User: The target is an SMI1/KNR4 family protein.

Target sequence: MTRFQRIQASVPAGVVLPDALRRLCDYLDETDYPISGCMRLRPDDYGGLLAWFDGDATMAAQFACFGAGPDGSLIAFWLLGDTDARQAPVVHLDSEASNNRVLAKNFEDFLLLFGIGYDELGFADLNQPPDDPGSAENLRAWLHVEFGLTCPATGASIVEEANRACPDIQHAIDAWLRNRYGEET

Starting minibinder: LRLKLDIDISKYTDEEIFDMLFEKYYDEFVETFKRFMGDGSDEEFKQYHFKKVVDRYLYREKKKAQ

Here is the predicted structure of the unmutated complex.
Amino acid sequence: MTRFQRIQASVPAGVVLPDALRRLCDYLDETDYPISGCMRLRPDDYGGLLAWFDGDATMAAQFACFGAGPDGSLIAFWLLGDTDARQAPVVHLDSEASNNRVLAKNFEDFLLLFGIGYDELGFADLNQPPDDPGSAENLRAWLHVEFGLTCPATGASIVEEANRACPDIQHAIDAWLRNRYGEET
Amino acid sequence: LRLKLDIDISKYTDEEIFDMLFEKYYDEFVETFKRFMGDGSDEEFKQYHFKKVVDRYLYREKKKAQ
Repeated sequence: MTRFQRIQASVPAGVVLPDALRRLCDYLDETDYPISGCMRLRPDDYGGLLAWFDGDATMAAQFACFGAGPDGSLIAFWLLGDTDARQAPVVHLDSEASNNRVLAKNFEDFLLLFGIGYDELGFADLNQPPDDPGSAENLRAWLHVEFGLTCPATGASIVEEANRACPDIQHAIDAWLRNRYGEET
Repeated sequence: LRLKLDIDISKYTDEEIFDMLFEKYYDEFVETFKRFMGDGSDEEFKQYHFKKVVDRYLYREKKKAQ
């Protein structure tokens, strides 16, 4: 099975993944694997989301995981009650639960962010240019040829638009914590 | 992977804190790294990414002390 097929098999039933994710996965499989943004695109075939949400399968099913970082942090579509992930926000779920954020309002914006050349996406100041933008030059060239995308110099507009257009992932997690473990007031 | 030291980080240099975290957590980080990133990477690449994890820890701990 291809990497994309393994990711598709690992997401909740009926989830429609963007074709651009398949094309990116196939590109990464054909080339030396660049760890752009400190992320490996991979399936959640080990219960990562389920563990992240302390065994709450209903909450875990609100996400379609397609990647992980070296510390076990997750990259996922936030489905928001819709099995169509093609317009879903992309979120970072921190392995230490202290820095959860919406990275992009949709997968196209995530592709732009992935191609800028940050050495991490979960904790970097995405308003600043990356330290080594040249590290992603080949990836940016491929994104331009394949999708007609031109990566910005920084993630500033992508993150600002994600914050404006999407619900607050940390508010949703905080509400889930209160509901699951009771109120303490 | 969750990093924690029961110390007052203001009393140590960043290098001293790195050494403490490396001794306590590096083996677990290597297993986590292999699980999520694969096992073909050399030692320098793993240590580079462990340094990133430590830098995030320091950032969070210094922010709490404000």

Model: All structures and binding changes here are computed rather than measured, reflecting how a structure prediction model rates each variant's interface.

User: What happens with R35→V in the binder's first helix and R56→V in its second?

Model: Neither arginine has assignable contacts, since the starting design cannot be reliably placed on the target. The mutant underperforms in silico. It also lacks a dependable pose, so contacts offer no explanation, and the start remains the running best.

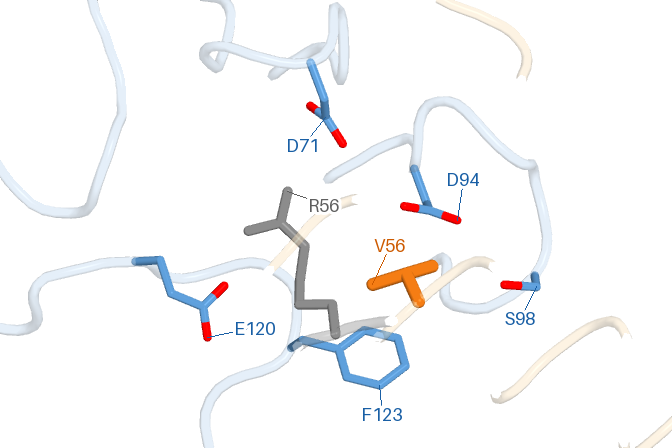
R56→V near target D71, D94, S98, E120 and F123, with the old side chain gray, the new one orange and target residues blue. These views use one predicted model apiece and draw its polar contacts as dashes; the text goes by what most predictions agree on, which may be fewer bonds.

User: How about F33→V in the first helix with Y57→W in the second?

Model: Again, the old contacts are unknown. This pair is predicted to boost binding greatly and becomes the running best. The binder now has a defined pose, with V33 against target P70 and W57 grazing target E96. Valine may fit the proline better than a bulky ring, but neither mutation can be credited alone.

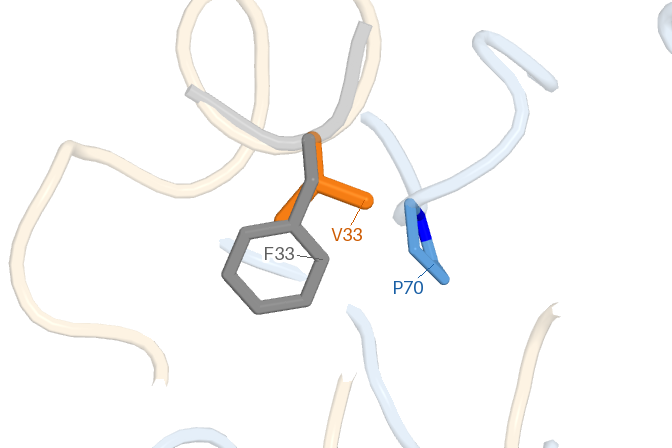
F33→V beside target P70.

User: What does R60→H do on that background?

Model: Binder R60, in the second helix, forms a salt bridge with target E96 and a hydrogen bond to S98. Histidine is expected to reduce affinity sharply. No reliable pose remains, perhaps because a short, mostly neutral ring cannot replace arginine's reach and charge.

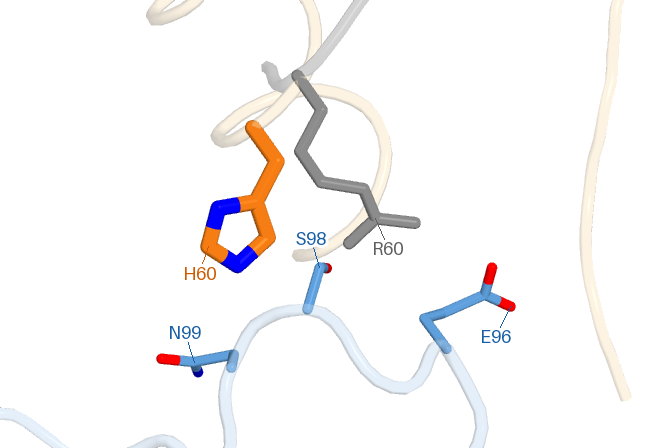
R60→H with target E96, S98 and N99.

User: And L1→E, in the binder's N-terminal loop?

Model: L1 only brushes target D71, S95 and E96. The mutation is predicted to be strongly deleterious, leaving the binder's placement uncertain. Repulsion between glutamate and the two target acids is a plausible cause.

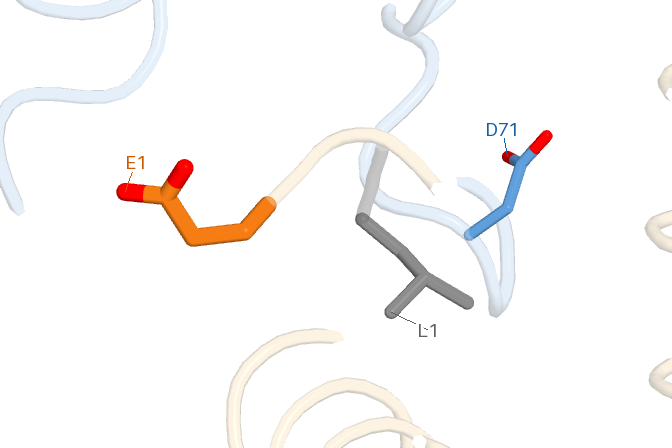
L1→E next to target D71.

User: What about M37→F in the first helix?

Model: Binder M37 nestles against target I35, R40, G69 and P70, and its backbone hydrogen-bonds to R40. Phenylalanine is predicted to diminish binding greatly. It keeps those neighbors and adds C38, but loses the hydrogen bond. Elsewhere, binder L1 gains a backbone bond with target D71, while binder R60 stops packing against target S98. The rigid ring may shift how the binder sits.

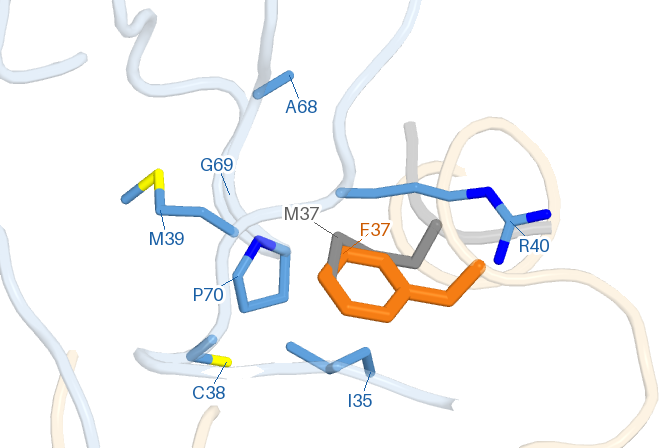
M37→F among target I35, C38, R40, G69 and P70.

User: Suppose L3→I in the loop is paired with R35→V?

Model: Both old residues hydrogen-bond through their backbones, L3 to target E96 and R35 to target R42. The pair is expected to reduce affinity. V35 keeps its bond and meets target Y46, whereas I3 merely skims E96. Despite gains elsewhere, binder H49 loses target E120 and binder R60 no longer packs against target S98. These losses may matter, but the mutations' effects cannot be separated.

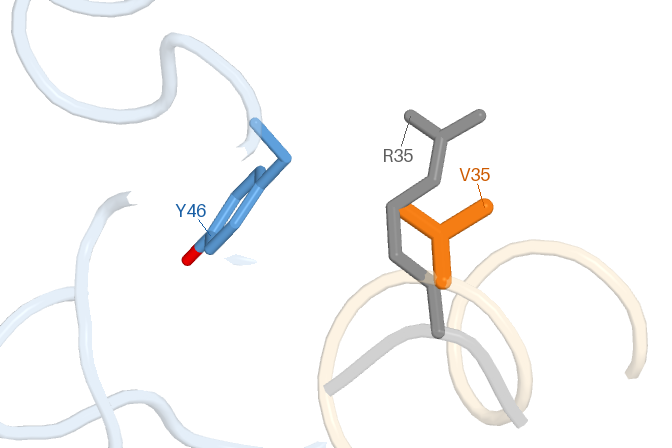
R35→V beside target Y46.

User: How does F29→Y fare?

Model: Binder F29, in the first helix, rests on target P70 and D71. Tyrosine underperforms badly in silico. The pose becomes unreliable, suggesting that the added hydroxyl is crowded or costly to bury.

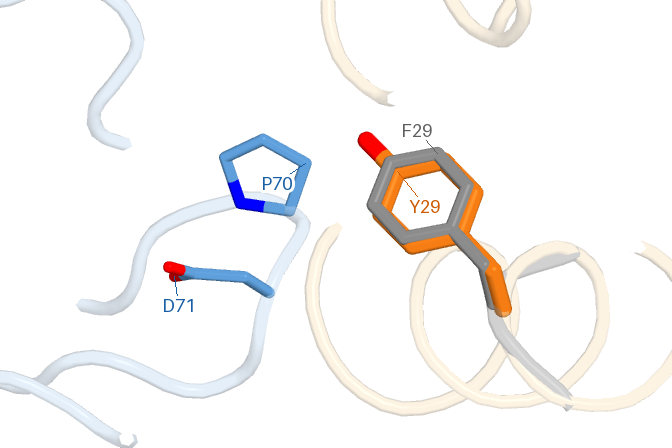
F29→Y with target P70 and D71.

User: And R2→S in the loop?

Model: Binder R2 hydrogen-bonds to the backbone of target S95. Serine is predicted to destabilize the complex severely, and no clear binding position emerges. It is probably too short for that bond, and it removes a positive charge near an acidic loop.

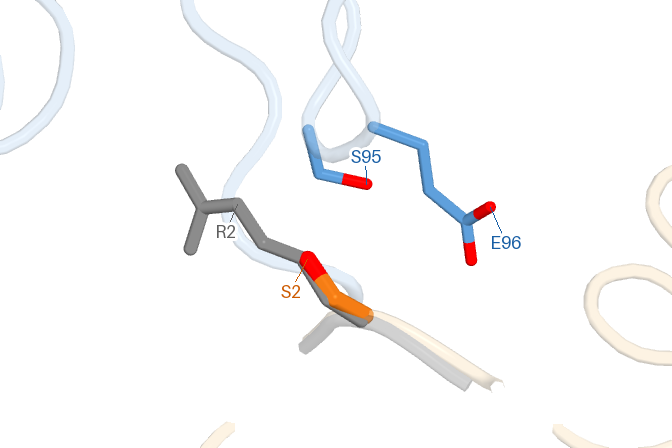
R2→S near target S95 and E96.

User: What does R60→F give?

Model: It replaces the arginine that bonds to target E96 and S98. The mutation is predicted to diminish binding steeply. As with histidine, the pose is unresolved, so a ring seems a poor substitute for those polar interactions.

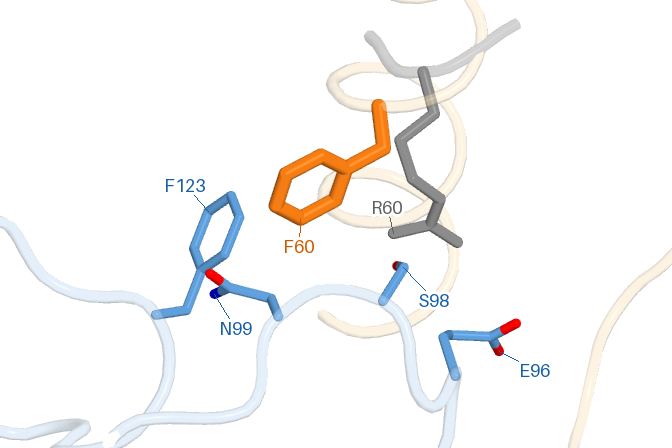
R60→F with target E96, S98, N99 and F123.

User: How about M37→L?

Model: This is the binder methionine lying against target I35, R40, G69 and P70. Leucine is expected to reduce affinity, though less than phenylalanine. It keeps those contacts and the backbone bond to R40, but binder F29 parts from target D71. The flexible, unbranched methionine probably follows this surface better than a branched chain or a ring.

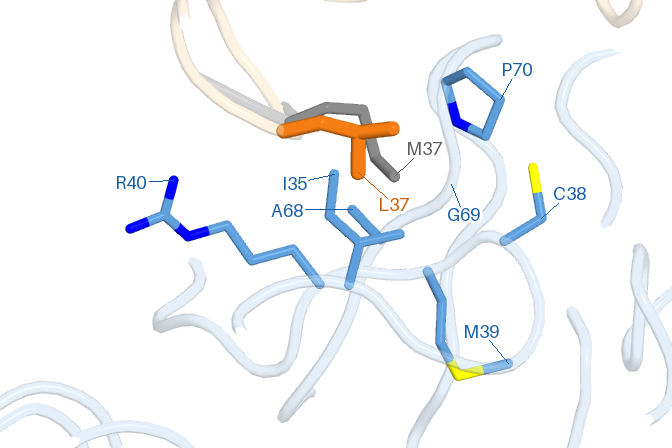
M37→L among target I35, C38, R40, G69 and P70.

User: What about R35→W together with R56→M?

Model: Binder R35 makes its backbone bond to target R42, while binder R56 forms salt bridges with target D71 and E120 and lies against F123. This mutant is predicted to be highly deleterious and cannot be placed reliably. Neutral methionine cannot form those bridges, a likely cost, though tryptophan may contribute.

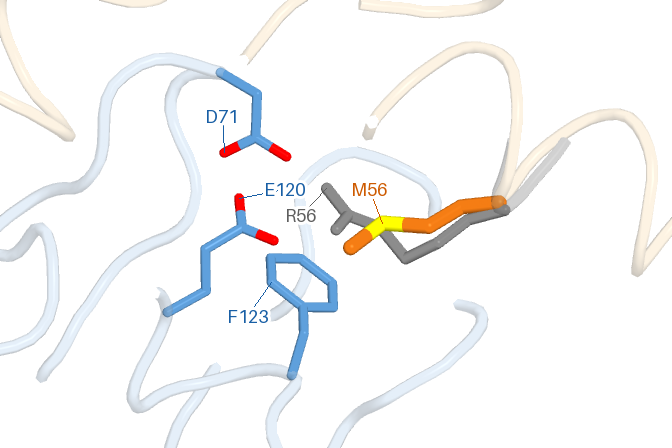
R56→M, overlaid on the earlier design's pose, with target D71, E120 and F123.

User: What does F36→N do in the first helix?

Model: Binder F36 sits against target Y46, A68 and G72. Asparagine is expected to enhance affinity, making this mutant the running best. N36 stays against A68 and hydrogen-bonds to Y46. Binder V53 also reaches target D71, though binder K52 loses its salt bridge with target D119. A smaller polar side chain may let the helix settle more comfortably while satisfying a nearby polar group.

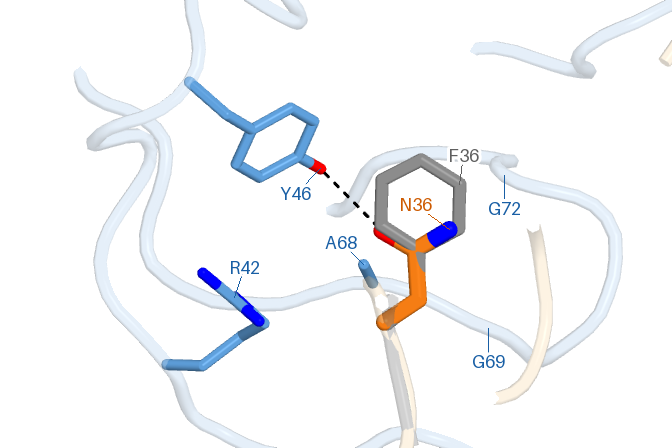
F36→N with target R42, Y46, A68, G69 and G72.

User: With N36 in place, what about H49→R in the second helix?

Model: Binder H49 touches target C38, P70 and E120. Arginine is predicted to stabilize the complex and joins the running best. It keeps C38 and P70 and forms salt bridges with target D119 and E120. Pairing a positive charge with both acids apparently outweighs the contacts lost between binder Y48 and target D119, and between binder V53 and target D71.

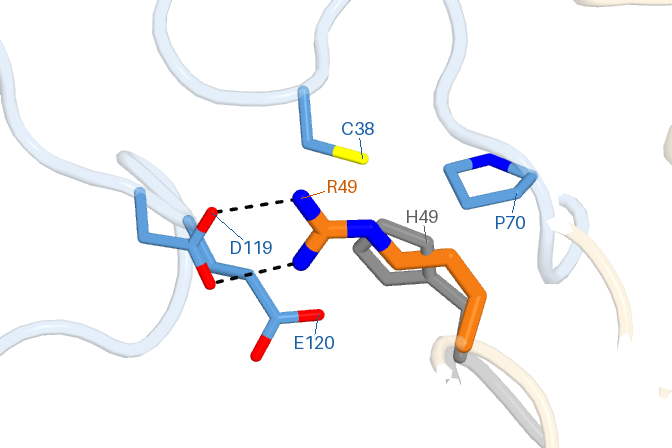
H49→R with target C38, P70, D119 and E120.

User: And R49→H combined with Y59→A, both in the second helix?

Model: Binder R49 bridges target D119 and E120, while binder Y59 has no lasting contact with the target. In silico, the pair underperforms. H49 hydrogen-bonds to E120 but makes neither salt bridge, and A59 finds no steady partner. Binder Y48 regains target D119, and binder F45 meets target P70. Given the result for H49→R alone, the lost bridges are the likely cause, although alanine may play a part.

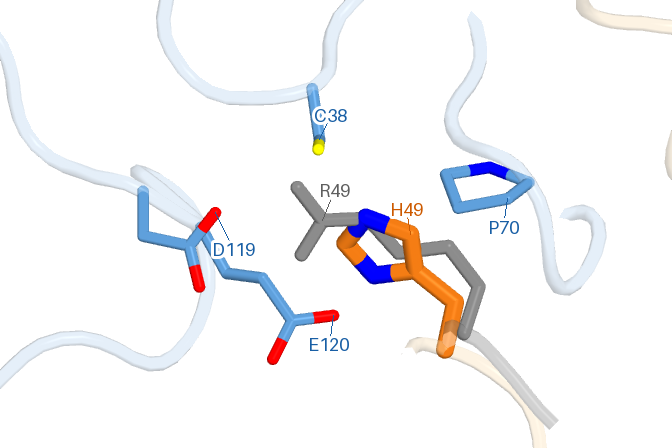
R49→H with target C38, P70, D119 and E120.

User: What happens with L1→T?

Model: In the running best, the backbone of binder L1 hydrogen-bonds to target D71 and S95. Threonine is predicted to be roughly neutral and is not carried forward. T1 only grazes target D71, S95 and E96, but binder R2 gains a backbone bond to target E96 and binder V53 returns to target D71. These changes may offset one another.

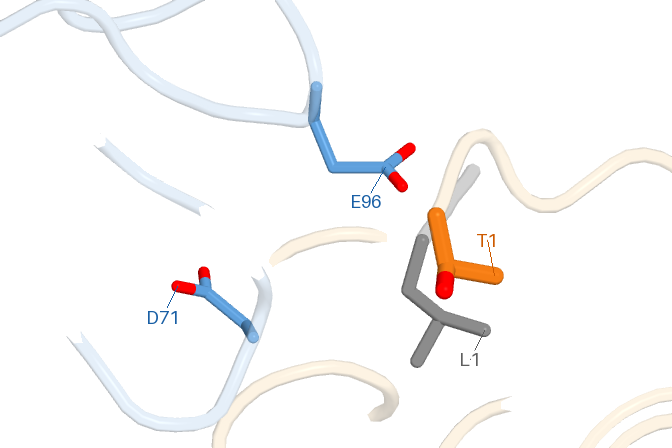
L1→T near target D71 and E96.

User: How about T32→K in the first helix with R60→K?

Model: Binder T32 leans on target D71, and binder R60 holds target E96 and S98. Together the lysines are predicted to diminish binding greatly. K32 makes only glancing contact with target P70 and D71, while K60 keeps the bond to S98 but loses the E96 salt bridge. Binder Y48 gains a bond to target D119, but binder R2 leaves target E96 and binder N36 loses a bond to the backbone of target G69. Lysine may be unable to span two partners as arginine does, though either mutation could be responsible.

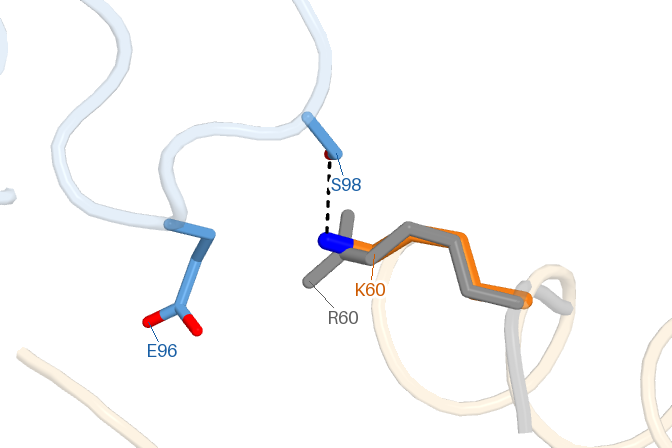
R60→K with target E96 and S98.

User: Which design is best overall?

Model: The one carrying F33→V, F36→N, H49→R and Y57→W, which far outperforms the start in silico and has a confidently predicted interface.

Final sequence: LRLKLDIDISKYTDEEIFDMLFEKYYDEFVETVKRNMGDGSDEEFKQYRFKKVVDRWLYREKKKAQ

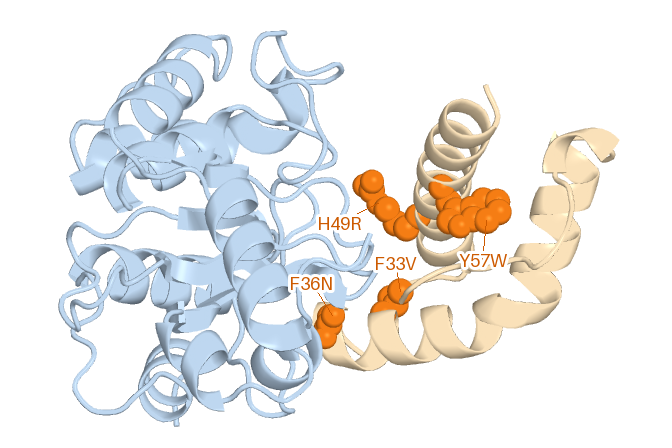
The final complex, with the target pale blue, the binder pale orange and the side chains that differ from the start as orange spheres.

User: What does this target want from a binder?

Model: The predictions favor a snug nonpolar patch around target P70, made of binder F29, V33 and M37, though V33 is only assessed alongside W57. Beside it, they prefer a small polar asparagine to phenylalanine at binder position 36.

Around that patch, they favor arginines facing the target's acidic loops: binder R49 at target D119 and E120, R60 at target E96 and S98, and R2 at target S95 and E96. Binder R56 bridges target D71 and E120, although no mutant isolates its role. The backbone of the binder's first three residues adds hydrogen bonds, and position 1 accepts leucine or threonine.

They disfavor glutamate at binder position 1, serine at 2, tyrosine at 29, leucine or phenylalanine at 37, and histidine, phenylalanine or possibly even lysine at 60.